Biochemist: A tryptophan, the only one in the target, sits on a strand beside a helical surface of lysines and nonpolar side chains. That is our site, on a bacterial addiction module toxin of the RelE/StbE family.

The target sequence is: MALYKIEWKQSAKKEIKKLDKTIISKILEAVAVLAENPHPRSSKKLKGTENTYRIRIGNYRVVYSVFPSVLTIEIVKVGHRKSIYR

The starting antibody Fv is: VH: EVQLVESGGGLVQPGRSLRLSCTASGFTLSRYFMSWVRQAPGKGLEWVAEIVSGVGLLHTEYAESVKGRFTISRDDSKSIVYLQMNSLRTEDTALYYCTRTGFYYGRYSSNDSSYMDVWGKGTTVTVSS VL: DIQMTQSPSSVSASVGDRVTITCRASQSIGSLLNWYQQKPGKAPKLLIYAASSLQSGVPSRFSGSGSGTDFTLTISSLQPEDFASYFCQQSNSKRWTFGGGTKVEME

Modelled complex:
């Protein structure tokens, strides 16, 4: 029953605001689910990281880091699957 | 029952300010994008502003005609959306509606759409000397 | 901004008539067009979204078609409650815009 606080890197805020309204809506719904469960079945841990994961929303990816000791998730990156690896 | 009720309209002189309120009931305001739409007497509809919020994100969009003069905001704990209207002009005279954004998600994201699925009754703003 | 040109601006019709209203976008908007009905003294009501999808509770005599720049709302057999103004609205861009409206009035 832990509810995580969601924080956004400034760069991720800029990225999501450029997206179409319907994609923004889908991402916000998925991020709200992360606040309740930071490790949904669809999440994958990123190689070479201790606490960074990604979830898939259509052709888009949300990269986030989980900090259990302070009940915080940081949204690190939001982008199209072809561009997010830069 | 899902409902939006606008208030705060009135008669004001050009150059003055008003703040409109939109009280939401029957749904959780923090889950929805919200807009203001206005209709001048005997005229068509004009979208004015939108506020997007959720899970630590806040973003606004404005029609060019009001940008820099109007500010949309929300207080999710009170279930209220606001429109702060500064530097009012006679052409701002209209009935102002609060609207809720609904979404449809198709099988492919290119089919995703949005629309205004709930409208209030409106509050009248008259800007006249 | 995407301009929406709606025609005709008004139409006189009788109960039972087929009524067709058109809406043209200044650039392609795919299928991202909505139709609203506004009865006198009332707030607008969503009829059709995504060009052709009928909103729940809307009678099947209403239909929408089109994609790209040219869109049509059709009322197959006008009923007394259908005398109202109709507006198209594009949802393709972040700044939504409406057509100028079409008033459907009793002949």
């Amino acid at each position: 029953m832990a509810l995580y606080k969601i924080e956004w890197k400034q760069s991720a805020k800029k990225e999501i605001k450029k997206l179409d309204k319907t994609i923004i809506s889908k991402i916000l719904e998925a991020v709200a689910v992360l606040a309740e469960n930071p490790h949904p079945r669809s999440s994958k841990k990123l190689k070479g990281t201790e606490n960074t994961y990604r979830i898939r929303i259509g052709n888009y990816r949300v990269v986030y880091s989980v900090f259990p000791s302070v009940l915080t998730i940081e949204i690190v990156k939001v982008g199209h699957r072809k561009s997010i690896y830069r | 029952e899902v409902q939006l009720v606008e208030s705060g309209g009135g008669l004001v002189q050009p150059g003055r300010s008003l703040r409109l309120s939109c009280t939401a009931s029957g749904f959780t305001l923090s889950r929805y994008f919200m807009s203001w739409v206005r209709q001048a007497p005997g005229k068509g509809l004009e979208w004015v502003a939108e506020i997007v919020s959720g899970v630590g994100l806040l973003h606004t969009e404005y029609a060019e005609s009001v940008k820099g003069r109007f500010t949309i905001s929300r207080d999710d704990s009170k279930s209220i959306v606001y429109l702060q209207m500064n530097s009012l002009r006679t052409e701002d005279t209209a009935l102002y509606y609060c609207t809720r954004t609904g979404f449809y998600y198709g099988r492919y994201s290119s089919n995703d759409s949005s629309y205004m699925d709930v409208w209030g009754k409106g509050t009248t703003v008259t800007v006249s000397s | 901004d995407i301009q929406m040109t709606q025609s005709p601006s008004s139409v006189s019709a009788s109960v039972g008539d087929r009524v067709t209203i058109t809406c043209r976008a200044s650039q392609s908007i795919g299928s991202l067009l909505n139709w609203y009905q506004q009865k006198p003294g009332k707030a607008p009501k969503l009829l059709i979204y995504a060009a052709s999808s009928l909103q729940s509770g809307v009678p099947s005599r209403f239909s929408g078609s089109g994609s790209g720049t040219d869109f049509t709302l059709t009322i197959s057999s006008l009923q007394p409650e259908d005398f109202a103004s109709y507006f198209c609205q594009q949802s393709n861009s972040k700044r939504w815009t409406f057509g100028g409206g079409t008033k459907v009035e009793m002949e």

Structural biologist: All structures and binding effects here are computed predictions, with no experimental measurements behind them. H: and L: mark the antibody's heavy and light chains, each numbered sequentially, and target residues have no prefix.

Biochemist: After S to K at position H:113, does the antibody bind more or less avidly?

Structural biologist: Far less avidly, the prediction suggests. This CDR-H3 serine only grazes T22, and with lysine the antibody cannot be placed reliably. The longer, charged side chain may not suit this lysine-rich surface, but so faint a contact explains little.

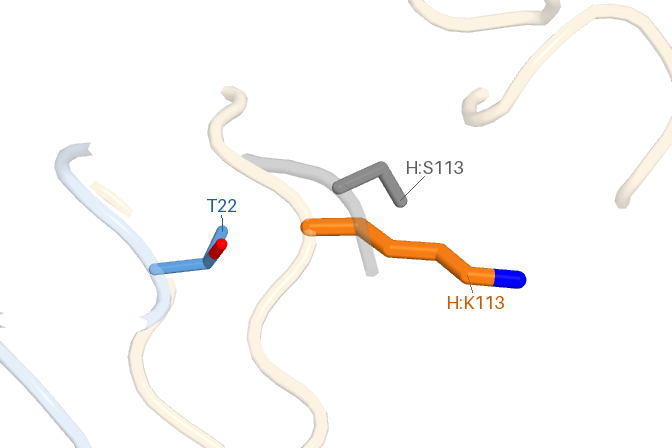
S to K at position H:113 near T22, overlaid on the parent's pose, with the old side chain gray, the new one orange and target residues blue. Each close-up shows one of several predicted models, with close polar atoms joined by dashes; the text follows the consensus of the predictions, so the two can differ.

Biochemist: What do E to A at position H:50 and G to A at position H:56 do to the strength of the complex?

Structural biologist: They are predicted to weaken it greatly, leaving no dependable binding mode. In the parent's CDR-H2, H:E50 forms a salt bridge with K21, while H:G56 brushes I6, W8 and K13. Either the lost charge or a crowded loop could be responsible.

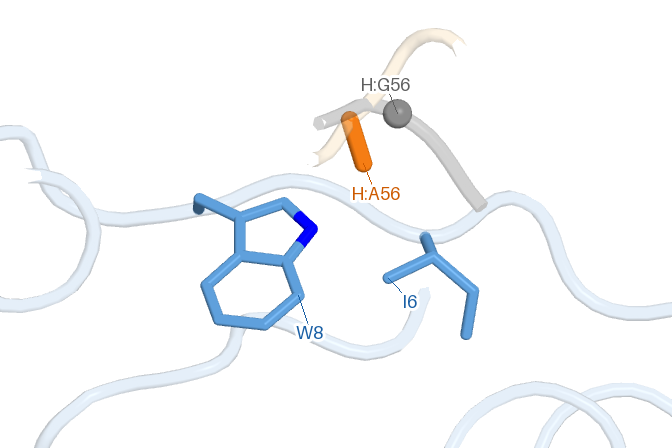
G to A at position H:56 near I6 and W8, overlaid on the parent's pose.

Biochemist: Does L to F at position H:57 leave affinity intact?

Structural biologist: Predicted affinity actually increases. The CDR-H2 leucine rests against W8, I16 and L28, and phenylalanine keeps those while reaching K13 and K17. Its broad ring probably covers the nonpolar patch and neighbouring lysine stems more fully. This variant becomes the parent.

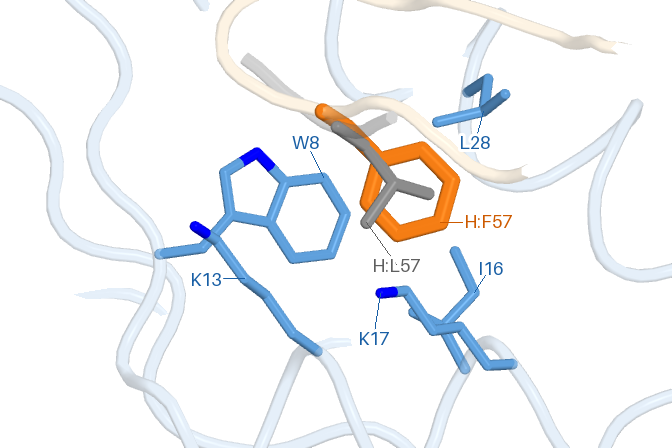
L to F at position H:57, with W8, K13, I16, K17 and L28.

Biochemist: Is V to W at position H:55, with D to E at position H:112, bad news for binding?

Structural biologist: Yes, modelled binding suffers. In CDR-H2, tryptophan keeps valine's contacts with I6 and A32 and its backbone hydrogen bond to W8, adding V31 and A35. In CDR-H3, glutamate gains a hydrogen bond to T22 but loses aspartate's salt bridge to K26. That loss, or tryptophan's bulk, may outweigh the gains.

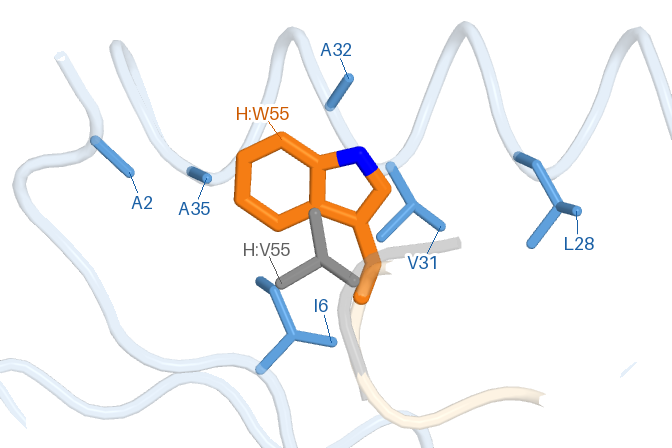
V to W at position H:55, with I6, L28, V31, A32 and A35.

Biochemist: Would it bind better or worse after G to S at position L:30 and K to L at position L:94?

Structural biologist: Much worse, by the prediction. Position L:30, in CDR-L1, has no lasting target contact either way. In CDR-L3, L:K94 hydrogen-bonds to the K17 backbone and leans on K18, whereas leucine holds neither. The antibody shifts and H:F57 loses K17, so the lysine may have been an anchor.

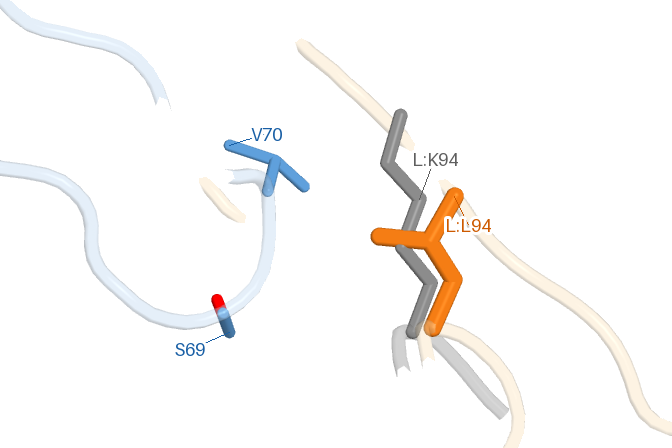
K to L at position L:94, with target S69 and V70 and the parent overlaid on the variant's pose.

Biochemist: Describe how the variant with F to H at position H:57 binds compared with the parent.

Structural biologist: It is expected to bind far more weakly, with no trustworthy placement. Histidine is aromatic too, but smaller and more polar, which probably suits phenylalanine's seat on W8, I16 and L28 poorly.

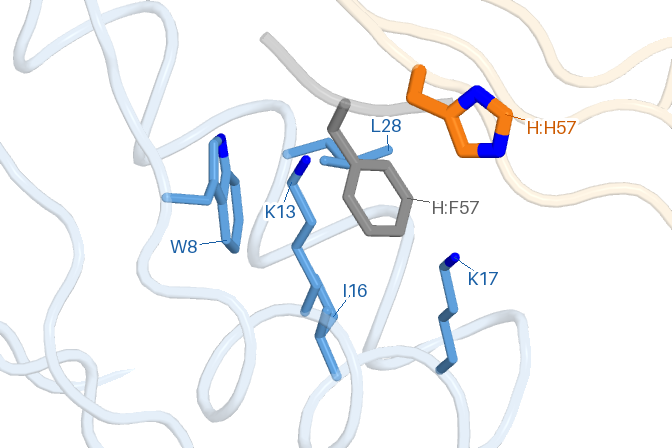
F to H at position H:57 near W8, I16 and L28, overlaid on the parent's pose.

Biochemist: After K to W at position L:94 and R to L at position L:95, does it bind more or less avidly?

Structural biologist: More avidly, in the model. Tryptophan trades lysine's hold on K17 and K18 for packing against K21, while neither residue at L:95 steadily meets the target. Elsewhere, H:V52 gains L28 and H:Y105 hydrogen-bonds to E29. Shedding positive charge near the target's lysines may help, though the mutations cannot be judged separately. Both carry forward.

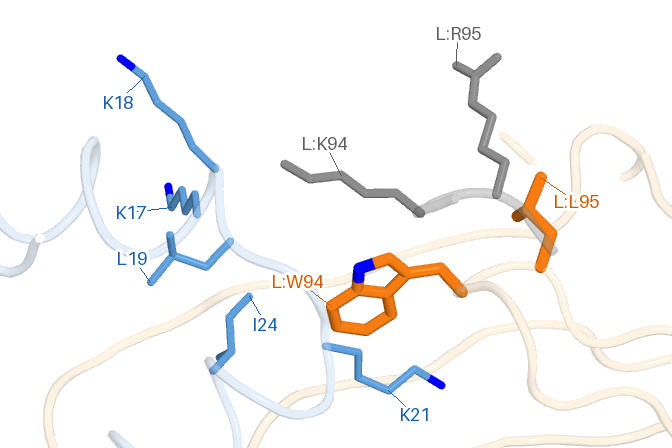
K to W at position L:94 and R to L at position L:95, with K17, K18, K21 and I24.

Biochemist: What do R to N at position H:31 and F to Q at position H:103 do to the complex?

Structural biologist: They sharply weaken the predicted complex, and its arrangement becomes uncertain. In the parent, H:R31 of CDR-H1 touches A32 and pairs with E36, while H:F103 of CDR-H3 lies across K21, T22 and S25. Neutral amides presumably replace neither the charge nor the flat surface.

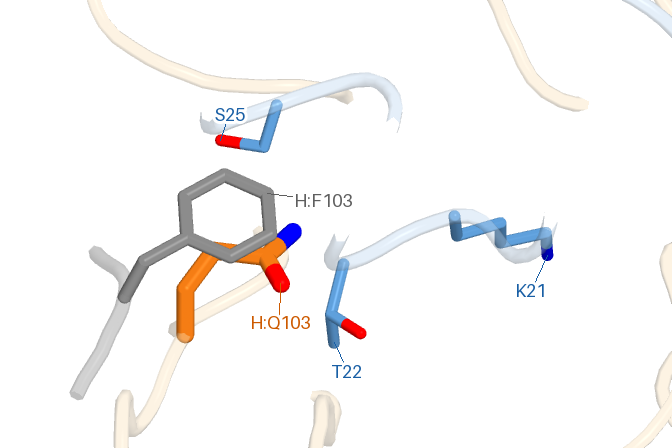
F to Q at position H:103, with K21, T22 and S25.

Biochemist: Do G to R at position H:54 and S to P at position H:109 leave affinity intact?

Structural biologist: Computed affinity in fact rises. Where the CDR-H2 glycine has no stable contact, arginine lies along L28 and E29 and forms a salt bridge with the latter. Proline gives up serine's light touch on K26 but might stiffen CDR-H3, so either could contribute. The gain comes despite H:R31 losing its E36 bridge, H:V52 losing L28 and H:F57 losing K13. Both mutations join the parent.

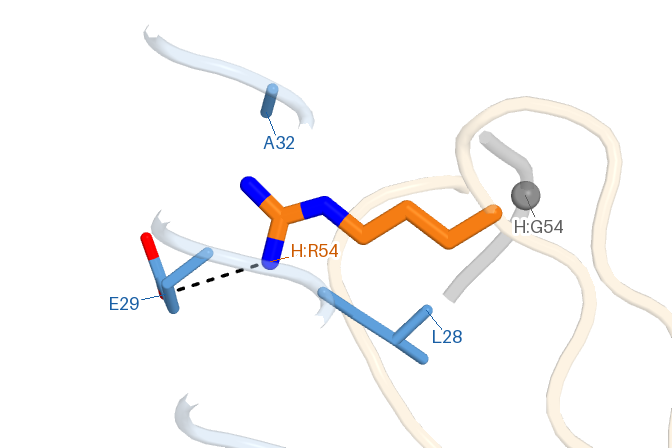
G to R at position H:54, with L28, E29 and A32.

Biochemist: Are H to W at position H:59 and F to K at position H:103 bad news for binding?

Structural biologist: Yes, predicted binding suffers badly. At H:59, in CDR-H2, either ring contacts K17. Lysine at H:103 keeps S25 but leaves K21 and T22, and it bridges to E29 while H:R54 stops doing so. H:E50's packing on K21 and H:Y105's hydrogen bond to S25 also go. Despite gains at I24 and K13, this looks like useful packing sacrificed merely to relocate a salt bridge.

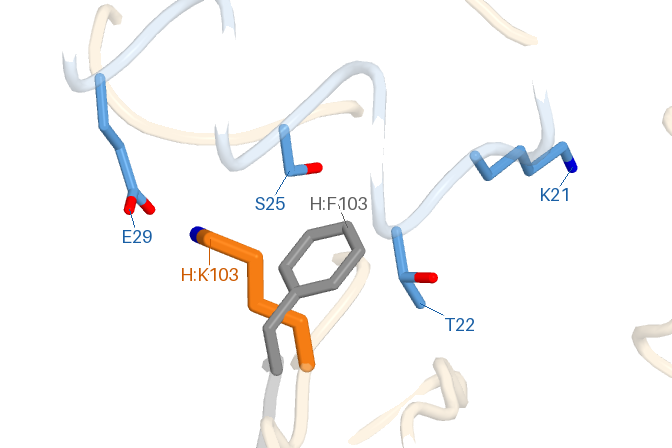
F to K at position H:103, with K21, T22, S25 and E29.

Biochemist: Would it bind better or worse after V to A at position H:55 and W to N at position L:94?

Structural biologist: Worse, as modelled. Alanine retains V31, A32 and the backbone bond to W8, but no longer reaches I6 or L28. Asparagine stays against K21 and hydrogen-bonds to the L19 and K21 backbone, but drops the contact tryptophan now has with I24. H:R54's salt bridge also breaks. The new polar bonds apparently do not repay these losses.

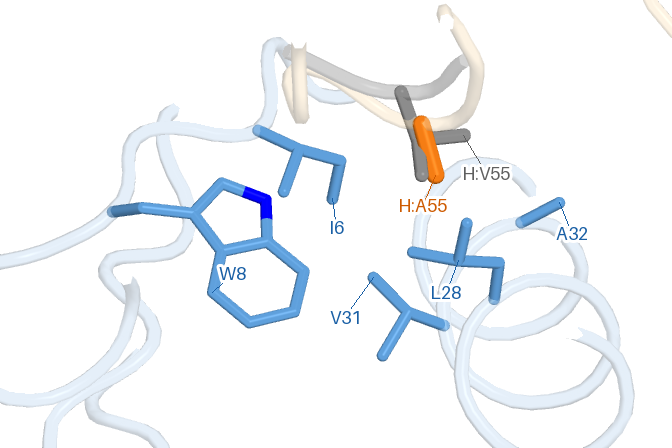
V to A at position H:55, with I6, W8, L28, V31 and A32.

Biochemist: Describe how the variant with F to G at position H:57 and W to K at position L:94 compares with the parent.

Structural biologist: Its predicted binding is far weaker, with no convincing docked arrangement. Glycine leaves nothing to cover W8, I16, K17 and L28, and restoring lysine removes the ring against K21 and I24. Both losses plausibly matter.

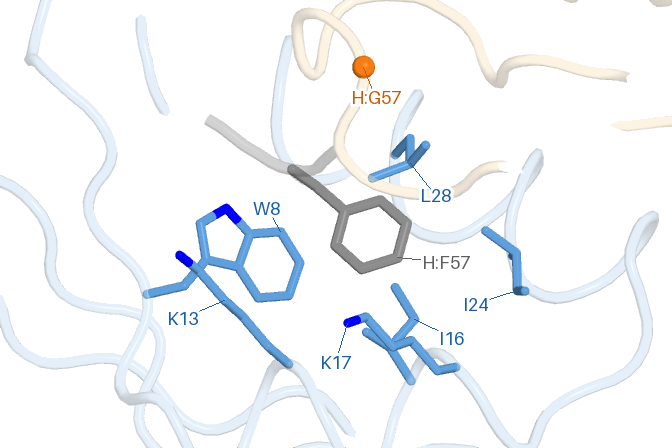
F to G at position H:57 near W8, I16 and L28, overlaid on the parent's pose.

Biochemist: After F to M at position H:57, does it bind more or less avidly?

Structural biologist: Less avidly, the model suggests. Methionine preserves the contacts with W8, I16 and L28 but misses K17, just as the original leucine does. A flexible nonpolar chain seems to fill this space less well than a rigid ring.

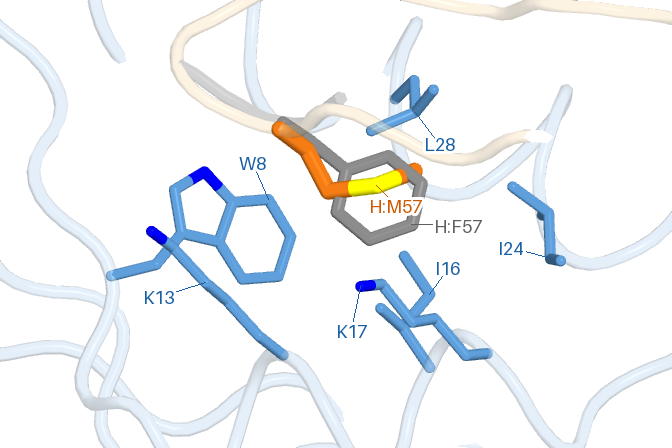
F to M at position H:57, with W8, I16, K17 and L28.

Biochemist: What does F to N at position H:57 do to the strength of the complex?

Structural biologist: It weakens it severely in the prediction. Asparagine keeps none of phenylalanine's contacts, and H:R54 comes away from L28 and E29, although H:R31 regains E36 and H:V52 regains L28. Nonpolar packing here may also hold the neighbouring loop residues in place.

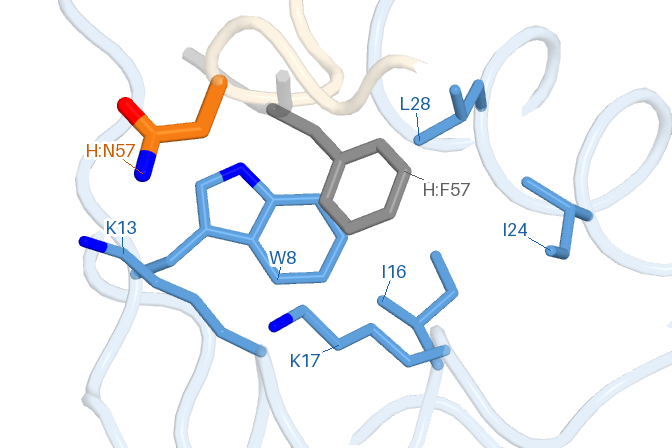
F to N at position H:57, with W8, I16, K17 and L28.

Biochemist: Do D to S at position H:112 and W to Y at position L:96 leave affinity intact?

Structural biologist: No, predicted affinity drops. Serine still touches T22 but lacks the charge to pair with K26. In CDR-L3, tyrosine keeps tryptophan's contact with K21 and adds a hydrogen bond, yet H:E50 loses its packing there and H:R54 its bridge to E29. The lost charge pairs are a plausible cause.

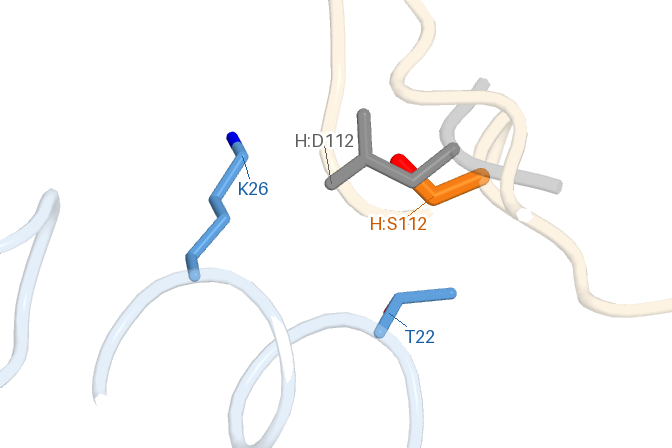
D to S at position H:112, with T22 and K26.

Biochemist: Are E to D at position H:50 and H to Y at position H:59 bad news for binding?

Structural biologist: Yes, binding is expected to suffer. Aspartate maintains the K21 salt bridge, and tyrosine keeps K17 while adding I24. H:V55 loses L28 and L:W94 loses I24, but H:V52 and H:F33 pick those up, and H:F57 regains K13. This reshuffling does not clearly explain the decline.

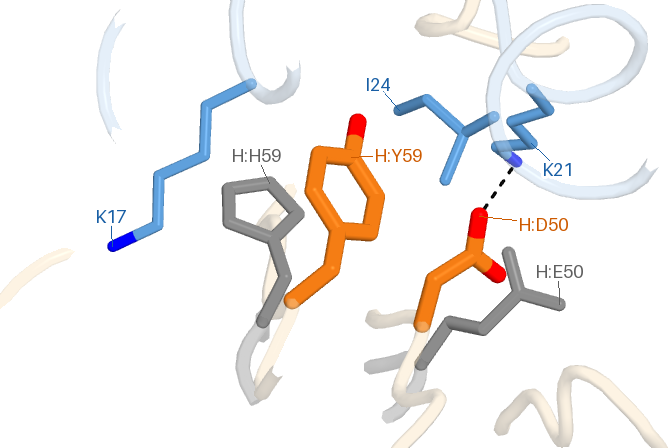
H to Y at position H:59 and E to D at position H:50, with K17, K21 and I24.

Biochemist: Would it bind better or worse after F to S at position H:33 and H to W at position H:59?

Structural biologist: Far worse, according to the prediction, which finds no reliable fit. H:F33, in CDR-H1, covers K21 and S25, and serine is probably too small to substitute. But tryptophan replacing histidine beside K17 also appears in another poor variant, so the blame remains unsettled.

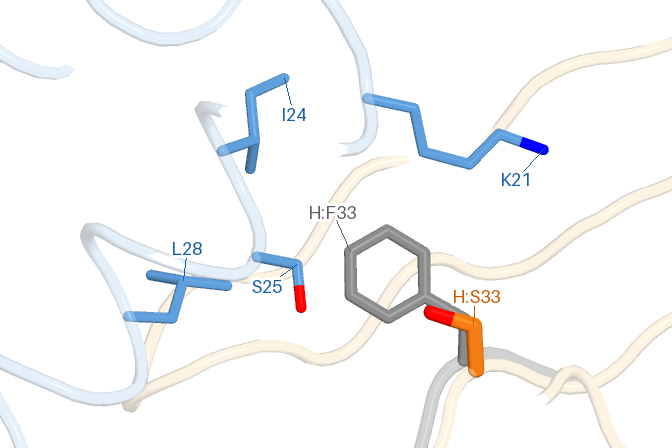
F to S at position H:33 near K21, I24, S25 and L28, overlaid on the parent's pose.

Biochemist: Which design comes out best overall?

Structural biologist: The current parent, predicted to bind far better than the start. It carries G to R at position H:54, L to F at H:57, S to P at H:109, K to W at L:94 and R to L at L:95.

Its sequence is: VH: EVQLVESGGGLVQPGRSLRLSCTASGFTLSRYFMSWVRQAPGKGLEWVAEIVSRVGFLHTEYAESVKGRFTISRDDSKSIVYLQMNSLRTEDTALYYCTRTGFYYGRYPSNDSSYMDVWGKGTTVTVSS VL: DIQMTQSPSSVSASVGDRVTITCRASQSIGSLLNWYQQKPGKAPKLLIYAASSLQSGVPSRFSGSGSGTDFTLTISSLQPEDFASYFCQQSNSWLWTFGGGTKVEME

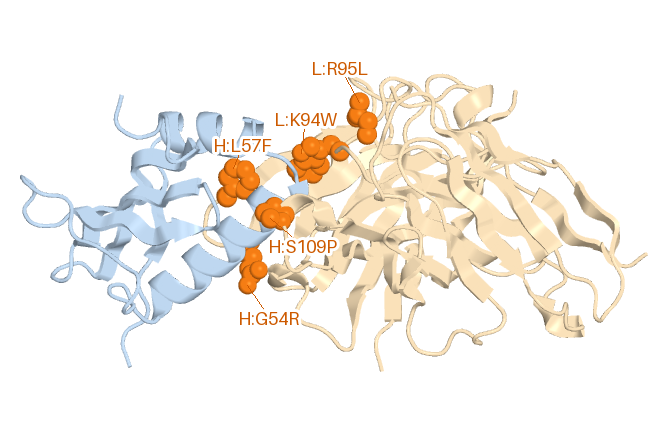
The whole final complex, with the target pale blue, the antibody pale orange and side chains that differ from the start as orange spheres.

Biochemist: So what does this target want from a binder?

Structural biologist: The predictions most clearly favor a nonpolar ring at H:57, against W8, I16, K17 and L28. Phenylalanine beats leucine and methionine, and polar replacements fare much worse.

The other preferences are less certain because they come from paired mutations. They favor valine at H:55 against I6 and L28, and an aromatic surround for K21 from H:F33, H:F103, L:W94 and L:W96. Charges do best when matched, as in H:E50 with K21, H:D112 with K26 and H:R54 with E29, while H:59 does best as histidine beside K17.

They argue against swapping those aromatic rings for small or polar side chains, changing the acids' length, or adding lysine to CDR-H3 near T22. Extra contacts alone do not ensure better predicted binding, especially when existing packing or salt bridges give way.